Reshaping an antibody interface against a dinoflagellate sulfhydryl oxidase

The target is a sulfhydryl oxidase from Dinophyceae, possibly a single domain of the protein, and the binder is an antibody Fv.

Target sequence: MASLAETNETKDICGAQWLLLWSTAAYAPENPSKDDKVALDIFFNKFQDLCRHGPYAQGYSNALRDHGPAPTSSRRELMLWLCMAENRCRTTAGLATIRCRYSDLMSRWRYADGYL

Starting heavy-chain and light-chain variable domains: VH: QVQLQQSDAELVKPGASVKISCKASGYTFNEDFMHWAKQKPEQGLEWIGYIFAEEGNIKYNEKFKGKATLTADKSSSTAYMQLNSLTSEDSAVYFCKRLEISHWGQGTTLTVSS VL: DIQMTQSPASLSVSVGETVTITCRASENIFDRLAWYQQKQGKSPQLLVYAGSKLADGVPSRFSGSGSGTQYSLKINSLQSEDFGSYYCQHNRFFIATFGGGTRLEIK

The site spans helical residues, including Asp66, His67, Arg76, Glu77, Leu80, Trp81 and Met84, and loops at Gly68 to Ser73 and Thr97 to Arg101. Numbering is sequential along each chain, and residues without a chain label belong to the target. All structures and effects are computed, not determined by experiment. Each design is built on the running best, initially the starting antibody, and compared with it.

Design 1 combines heavy-chain p.Glu100Gly with light-chain p.Arg32Tyr and is predicted to be strongly affinity-enhancing. In CDR-L1, tyrosine gives up arginine's salt bridge to target Asp41, but still packs against Asn45 and Pro69 and adds a hydrogen bond to Asn45. In CDR-H3, glutamate only grazes Gly68, and glycine lies lightly against Asp66 to Gly68. Removing an unpaired acid near Asp66 may help, although the two effects cannot be separated. This design becomes the running best.

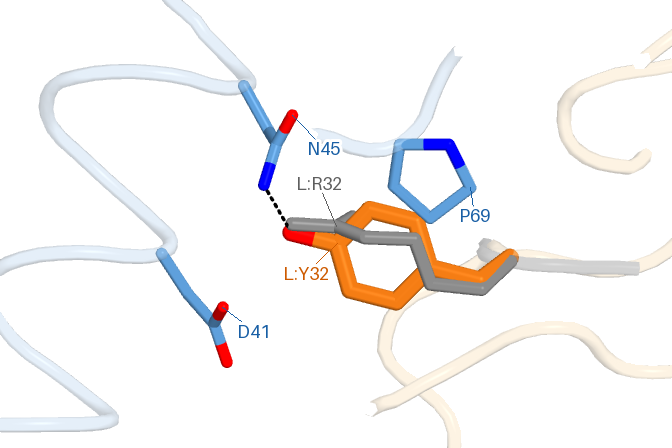
Light-chain p.Arg32Tyr with target Asp41, Asn45 and Pro69, showing the old side chain in gray, the new one in orange and target residues in blue. The close-ups each come from a single predicted structure, whose polar contacts are dashed; some don't hold up in repeat predictions, and the text doesn't count them.

Design 2, heavy-chain p.Leu99His with light-chain p.Lys53Tyr, is a predicted improvement on the running best. Where leucine hardly reaches the target, the CDR-H3 histidine packs against His67 and Met84 and hydrogen-bonds to the His67 backbone, while its own backbone bonds to Arg88. A ring with polar nitrogens plausibly suits this partly polar surface. In CDR-L2, tyrosine rests against Arg65, where lysine had no steady partner. Both substitutions are carried forward.

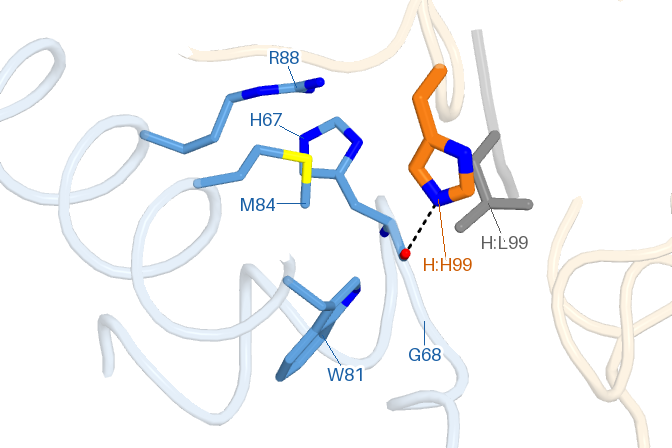
Heavy-chain p.Leu99His with target His67, Met84 and Arg88.

For design 3, heavy-chain p.Phe52Glu and p.Glu55Asp, the predicted effect on binding is highly unfavorable. Both new CDR-H2 acids form salt bridges to target Arg76, and the aspartate also pairs with Arg101. However, phenylalanine's packing against Leu80 and Cys100 disappears, as do glutamate's contacts with Leu80 and Tyr102. Added charge pairs seem a poor exchange for covering nonpolar surface, and design 2 remains the running best.

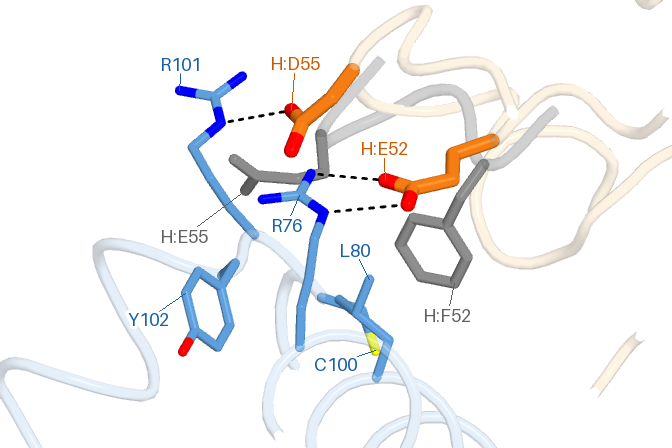
Heavy-chain p.Phe52Glu and p.Glu55Asp with target Arg76, Leu80, Cys100, Arg101 and Tyr102.

Design 4, with heavy-chain p.Asp32Tyr and p.Phe33Leu in CDR-H1, performs worse than the running best in the model. Tyrosine packs against target His67 but forfeits aspartate's Met84 contact and Arg88 salt bridge. Leucine reaches only Met84, whereas the broader phenylalanine ring also covers Leu80 and Trp81. Either loss could be responsible, and neither substitution is kept.

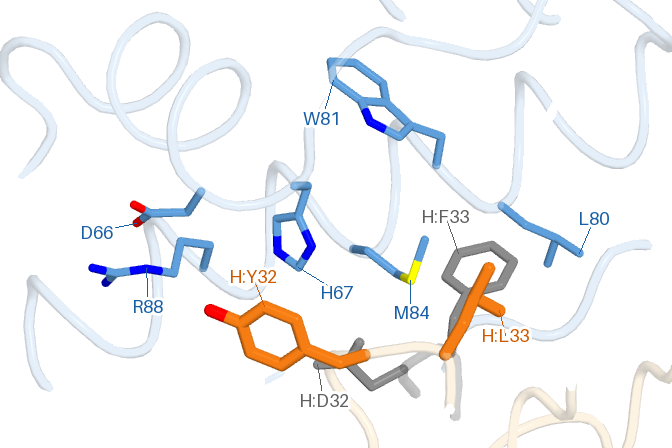
Heavy-chain p.Asp32Tyr and p.Phe33Leu with target His67, Leu80, Trp81, Met84 and Arg88.

Design 5 carries heavy-chain p.Phe33Tyr and p.Gly100Thr with light-chain p.Ala50Met and p.Phe93His, and its predicted affinity turns out much lower. Threonine gains a hydrogen bond to target His67, and the CDR-L3 histidine bonds to Thr72 and Ser73, where the old residues made only glancing contact. Methionine, like alanine before it, scarcely engages the target. Tyrosine keeps Met84 but loses Leu80 and Trp81, perhaps because its hydroxyl fits that nonpolar patch poorly. The new hydrogen bonds do not rescue the set, which is discarded.

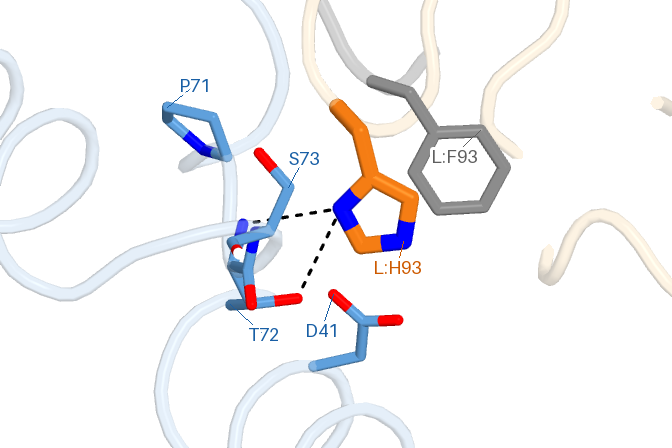
Light-chain p.Phe93His with target Pro71, Thr72 and Ser73.

Engineered into the running best, heavy-chain p.Thr28Ser and p.Ile101Leu (design 6) are expected to preserve binding. Serine weakens threonine's contact with target Thr97. In CDR-H3, leucine loses isoleucine's packing against Asp66 but retains the backbone-to-backbone hydrogen bond, which may matter more than the side chain's exact shape. The running best is unchanged.

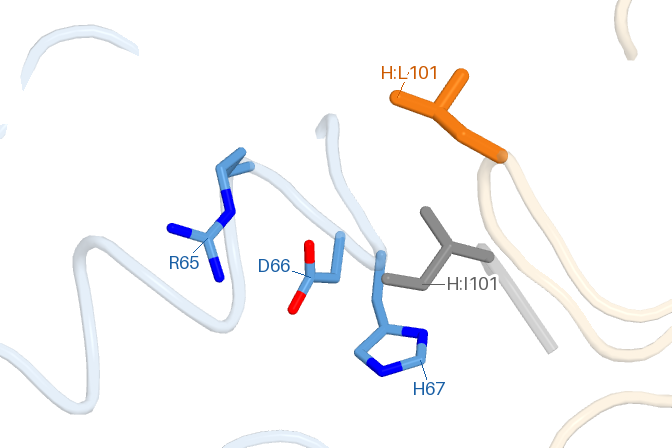
Heavy-chain p.Ile101Leu with target Arg65, Asp66 and His67.

Design 7, heavy-chain p.Tyr50Leu with light-chain p.Tyr32Arg, is predicted to be sharply affinity-reducing. The CDR-H2 tyrosine packs against target Glu77 and hydrogen-bonds to it, while leucine, shorter and without a hydroxyl, does neither. The restored CDR-L1 arginine keeps Pro69 but loses Gly68, and its original Asp41 salt bridge does not return. The result agrees with design 1 in suggesting a preference for tyrosine at light-chain 32, though neither design isolates it. Both tyrosines stay.

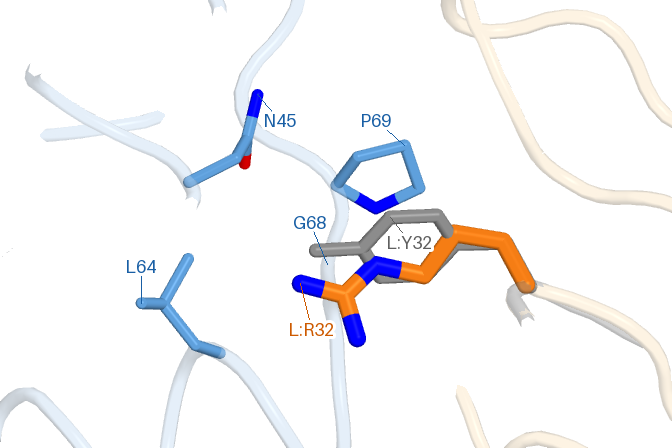
Light-chain p.Tyr32Arg with target Asn45, Gly68 and Pro69.

Design 8, light-chain p.Tyr53His and p.Phe93Val, is a predicted regression from the running best. Histidine only brushes target Arg65, against which the longer tyrosine packs. Valine, like phenylalanine, makes little contact near Pro69, and neighboring light-chain Arg92 loses its packing there. These modest changes do not clearly explain the decline, and the pair is dropped.

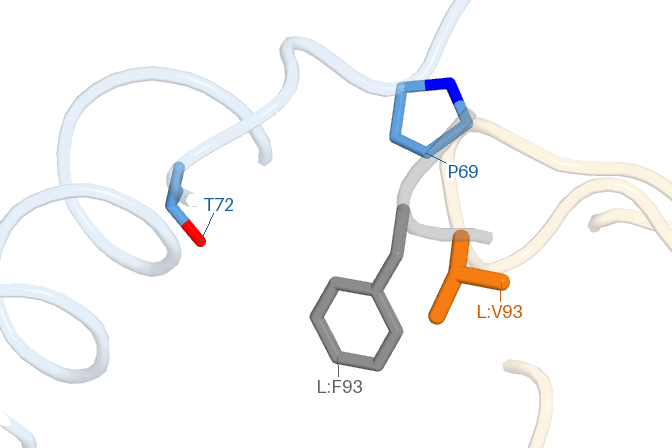
Light-chain p.Phe93Val with target Pro69 and Thr72.

For design 9, heavy-chain p.Arg98Ala with light-chain p.Tyr49Phe, the computed effect on binding is unfavorable. Alanine removes a positive charge near target Arg88, but also the packing that the CDR-H3 arginine supplied there. Phenylalanine, a framework residue, keeps Arg65 but loses tyrosine's packing and hydrogen bond with Asp66. Heavy-chain Ile101 also lets go of Asp66, so the wider loss around that residue may outweigh any relief of repulsion. Neither substitution is retained.

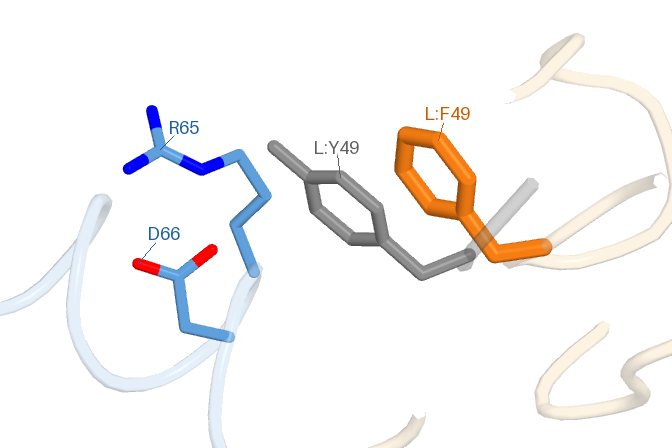
Light-chain p.Tyr49Phe with target Arg65 and Asp66.

Design 10, heavy-chain p.Glu55Asp with light-chain p.Phe93Gly, performs on a par with the running best in the model. Aspartate maintains the salt bridge to target Arg76, the Leu80 contact and the bond to the Tyr102 backbone. It trades packing against Tyr102 for Arg101 and adds a backbone hydrogen bond to Arg76. Glycine removes a ring that was scarcely engaged. Since aspartate is tolerated here, p.Phe52Glu becomes the likelier cause of the decline in design 3. Design 2 still stands.

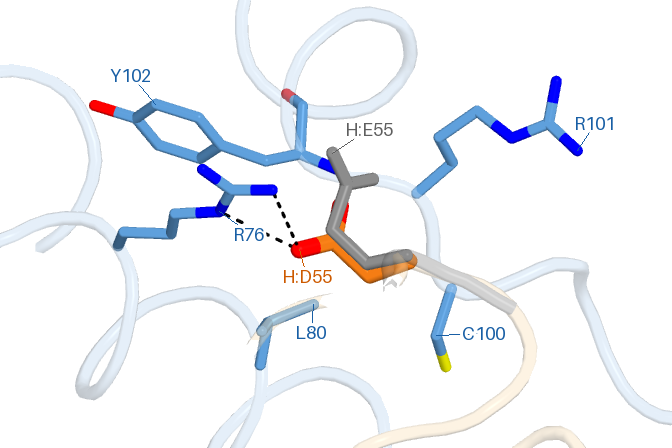
Heavy-chain p.Glu55Asp with target Arg76, Leu80, Arg101 and Tyr102.

Predicted affinity following heavy-chain p.Phe33Met and p.Lys59Tyr (design 11) is lower. Methionine, like leucine and tyrosine at this position, holds target Met84 but not Leu80 or Trp81. Replacing the CDR-H2 lysine removes a salt bridge to Glu77, and tyrosine finds no stable partner. The antibody also shifts on the target, with heavy-chain Glu31 leaving Arg99 and Cys100 for Arg88 and Thr91. The pair is set aside.

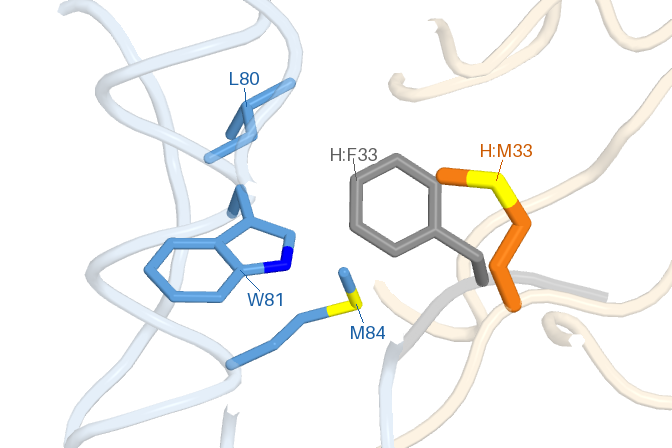
Heavy-chain p.Phe33Met with target Leu80, Trp81 and Met84.

Engineered into the running best, heavy-chain p.Glu54Gly and p.Lys59Leu (design 12) are expected to loosen binding greatly. The CDR-H2 glutamate lies along target Arg99 to Arg101 and pairs with Arg99, all of which glycine abandons. Leucine hardly contacts Glu77 and cannot replace lysine's salt bridge. The loss of complementary charge at both places is the probable cost, and both original residues stay.

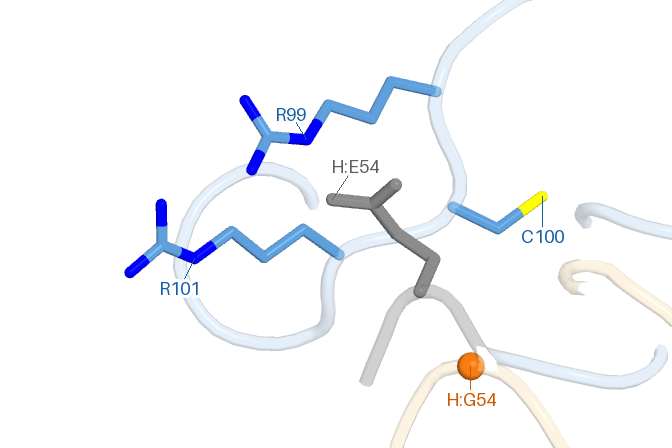
Heavy-chain p.Glu54Gly with target Arg99, Cys100 and Arg101.

Design 13, light-chain p.Ala50Val and p.Tyr53Phe, is predicted to be affinity-neutral. Phenylalanine loses tyrosine's contact with target Arg65, while valine packs against that residue more fully than alanine does. One CDR-L2 position may be compensating for the other, or the contact may count for little. The running best is unchanged.

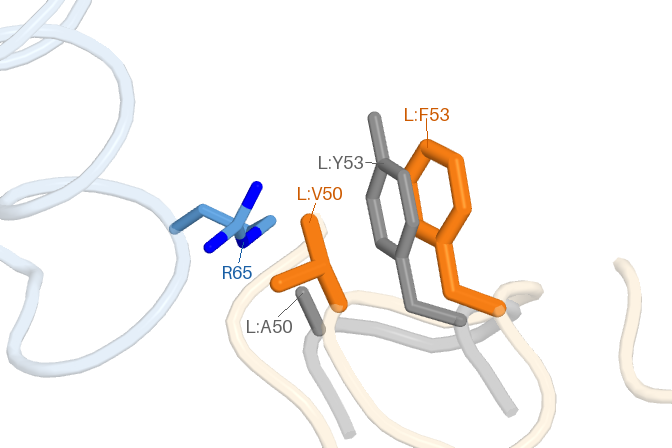
Light-chain p.Ala50Val and p.Tyr53Phe with target Arg65.

Design 14 combines heavy-chain p.Glu31Tyr, p.Tyr50Arg and p.Glu54Thr with light-chain p.Arg92Asn, and is a large predicted regression. The CDR-H1 tyrosine extends glutamate's packing to target Thr97 but loses the hydrogen bond to the Cys100 backbone. Arginine replaces tyrosine's packing and hydrogen bond at Glu77 with a salt bridge. Threonine gives up the Arg99 salt bridge, and asparagine loosens the CDR-L3 contact with Pro69. Stripping two acids from beside a basic target loop is a plausible cause, though not an isolated one. None is carried forward.

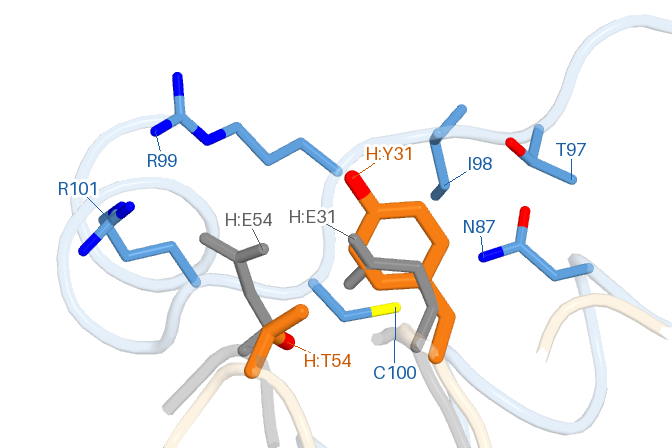
Heavy-chain p.Glu31Tyr and p.Glu54Thr with target Thr97, Arg99, Cys100 and Arg101.

For design 15, heavy-chain p.Asp32Glu and p.Glu55Asp with light-chain p.Tyr49Arg and p.Phe94Ile, the predicted effect on binding is favorable. Glutamate keeps target Met84 but not the Arg88 salt bridge, and aspartate repeats its contacts from design 10. Arginine retains Arg65 and releases Asp66. In CDR-L3, isoleucine keeps Pro71 and exchanges Trp81 for Glu77. Elsewhere, heavy-chain Phe52 gains Met84, heavy-chain Phe33 loses Trp81, and heavy-chain Arg98 no longer sits close to Arg88. Reduced repulsion may contribute, but the contacts offer no clear explanation. All four enter the running best.

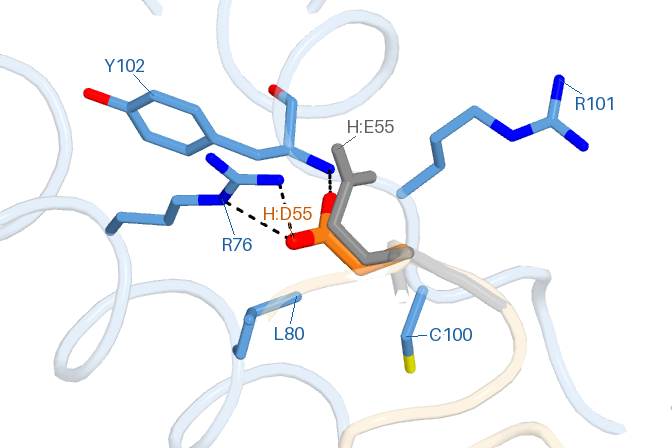
Heavy-chain p.Glu55Asp with target Arg76, Leu80, Arg101 and Tyr102.

Predicted affinity following heavy-chain p.Phe52Gly and light-chain p.Ile94Leu (design 16) is far lower. Leucine reproduces isoleucine's packing against target Pro71 and Glu77, whereas glycine loses all of phenylalanine's contacts with Leu80, Met84 and Cys100. As in design 3, the missing ring is the likely cause, and the pair is not kept.

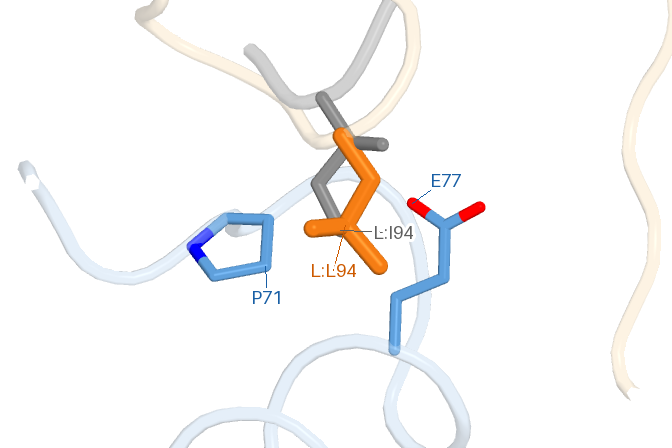
Light-chain p.Ile94Leu with target Pro71 and Glu77.

Design 15 is the overall best, with a confidently modelled interface and much better predicted binding than the start. It carries heavy-chain p.Asp32Glu, p.Glu55Asp, p.Leu99His and p.Glu100Gly, and light-chain p.Arg32Tyr, p.Tyr49Arg, p.Lys53Tyr and p.Phe94Ile.

Its sequences: VH: QVQLQQSDAELVKPGASVKISCKASGYTFNEEFMHWAKQKPEQGLEWIGYIFAEDGNIKYNEKFKGKATLTADKSSSTAYMQLNSLTSEDSAVYFCKRHGISHWGQGTTLTVSS VL: DIQMTQSPASLSVSVGETVTITCRASENIFDYLAWYQQKQGKSPQLLVRAGSYLADGVPSRFSGSGSGTQYSLKINSLQSEDFGSYYCQHNRFIIATFGGGTRLEIK

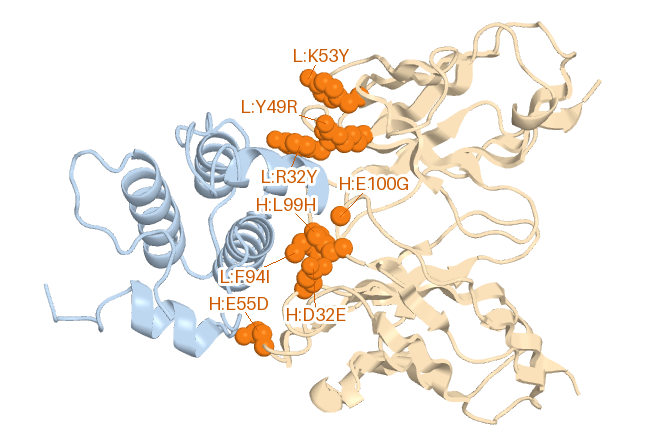
The whole final complex, with the target in pale blue, the binder in pale orange and side chains that differ from the start as orange spheres.

Although no substitution is tested alone, the predictions favor a nonpolar center bordered by matched charges. Phenylalanines at heavy-chain 33 and 52 cover target Leu80 and Met84. Acids at heavy-chain 31 and 54 meet the Arg99 to Arg101 loop, and either glutamate or aspartate at heavy-chain 55 pairs with Arg76. Heavy-chain Tyr50 and Lys59 supply a hydrogen bond and a positive charge for Glu77. Along Asp66 to Pro69, the favored combination is heavy-chain His99 and Gly100, a backbone hydrogen bond from heavy-chain 101, and light-chain Tyr32. Contacts with Arg65 appear more adaptable. The predictions disfavor replacing the central phenylalanines, removing the charges that face Arg99 and Glu77, and sacrificing central packing for extra salt bridges or peripheral hydrogen bonds.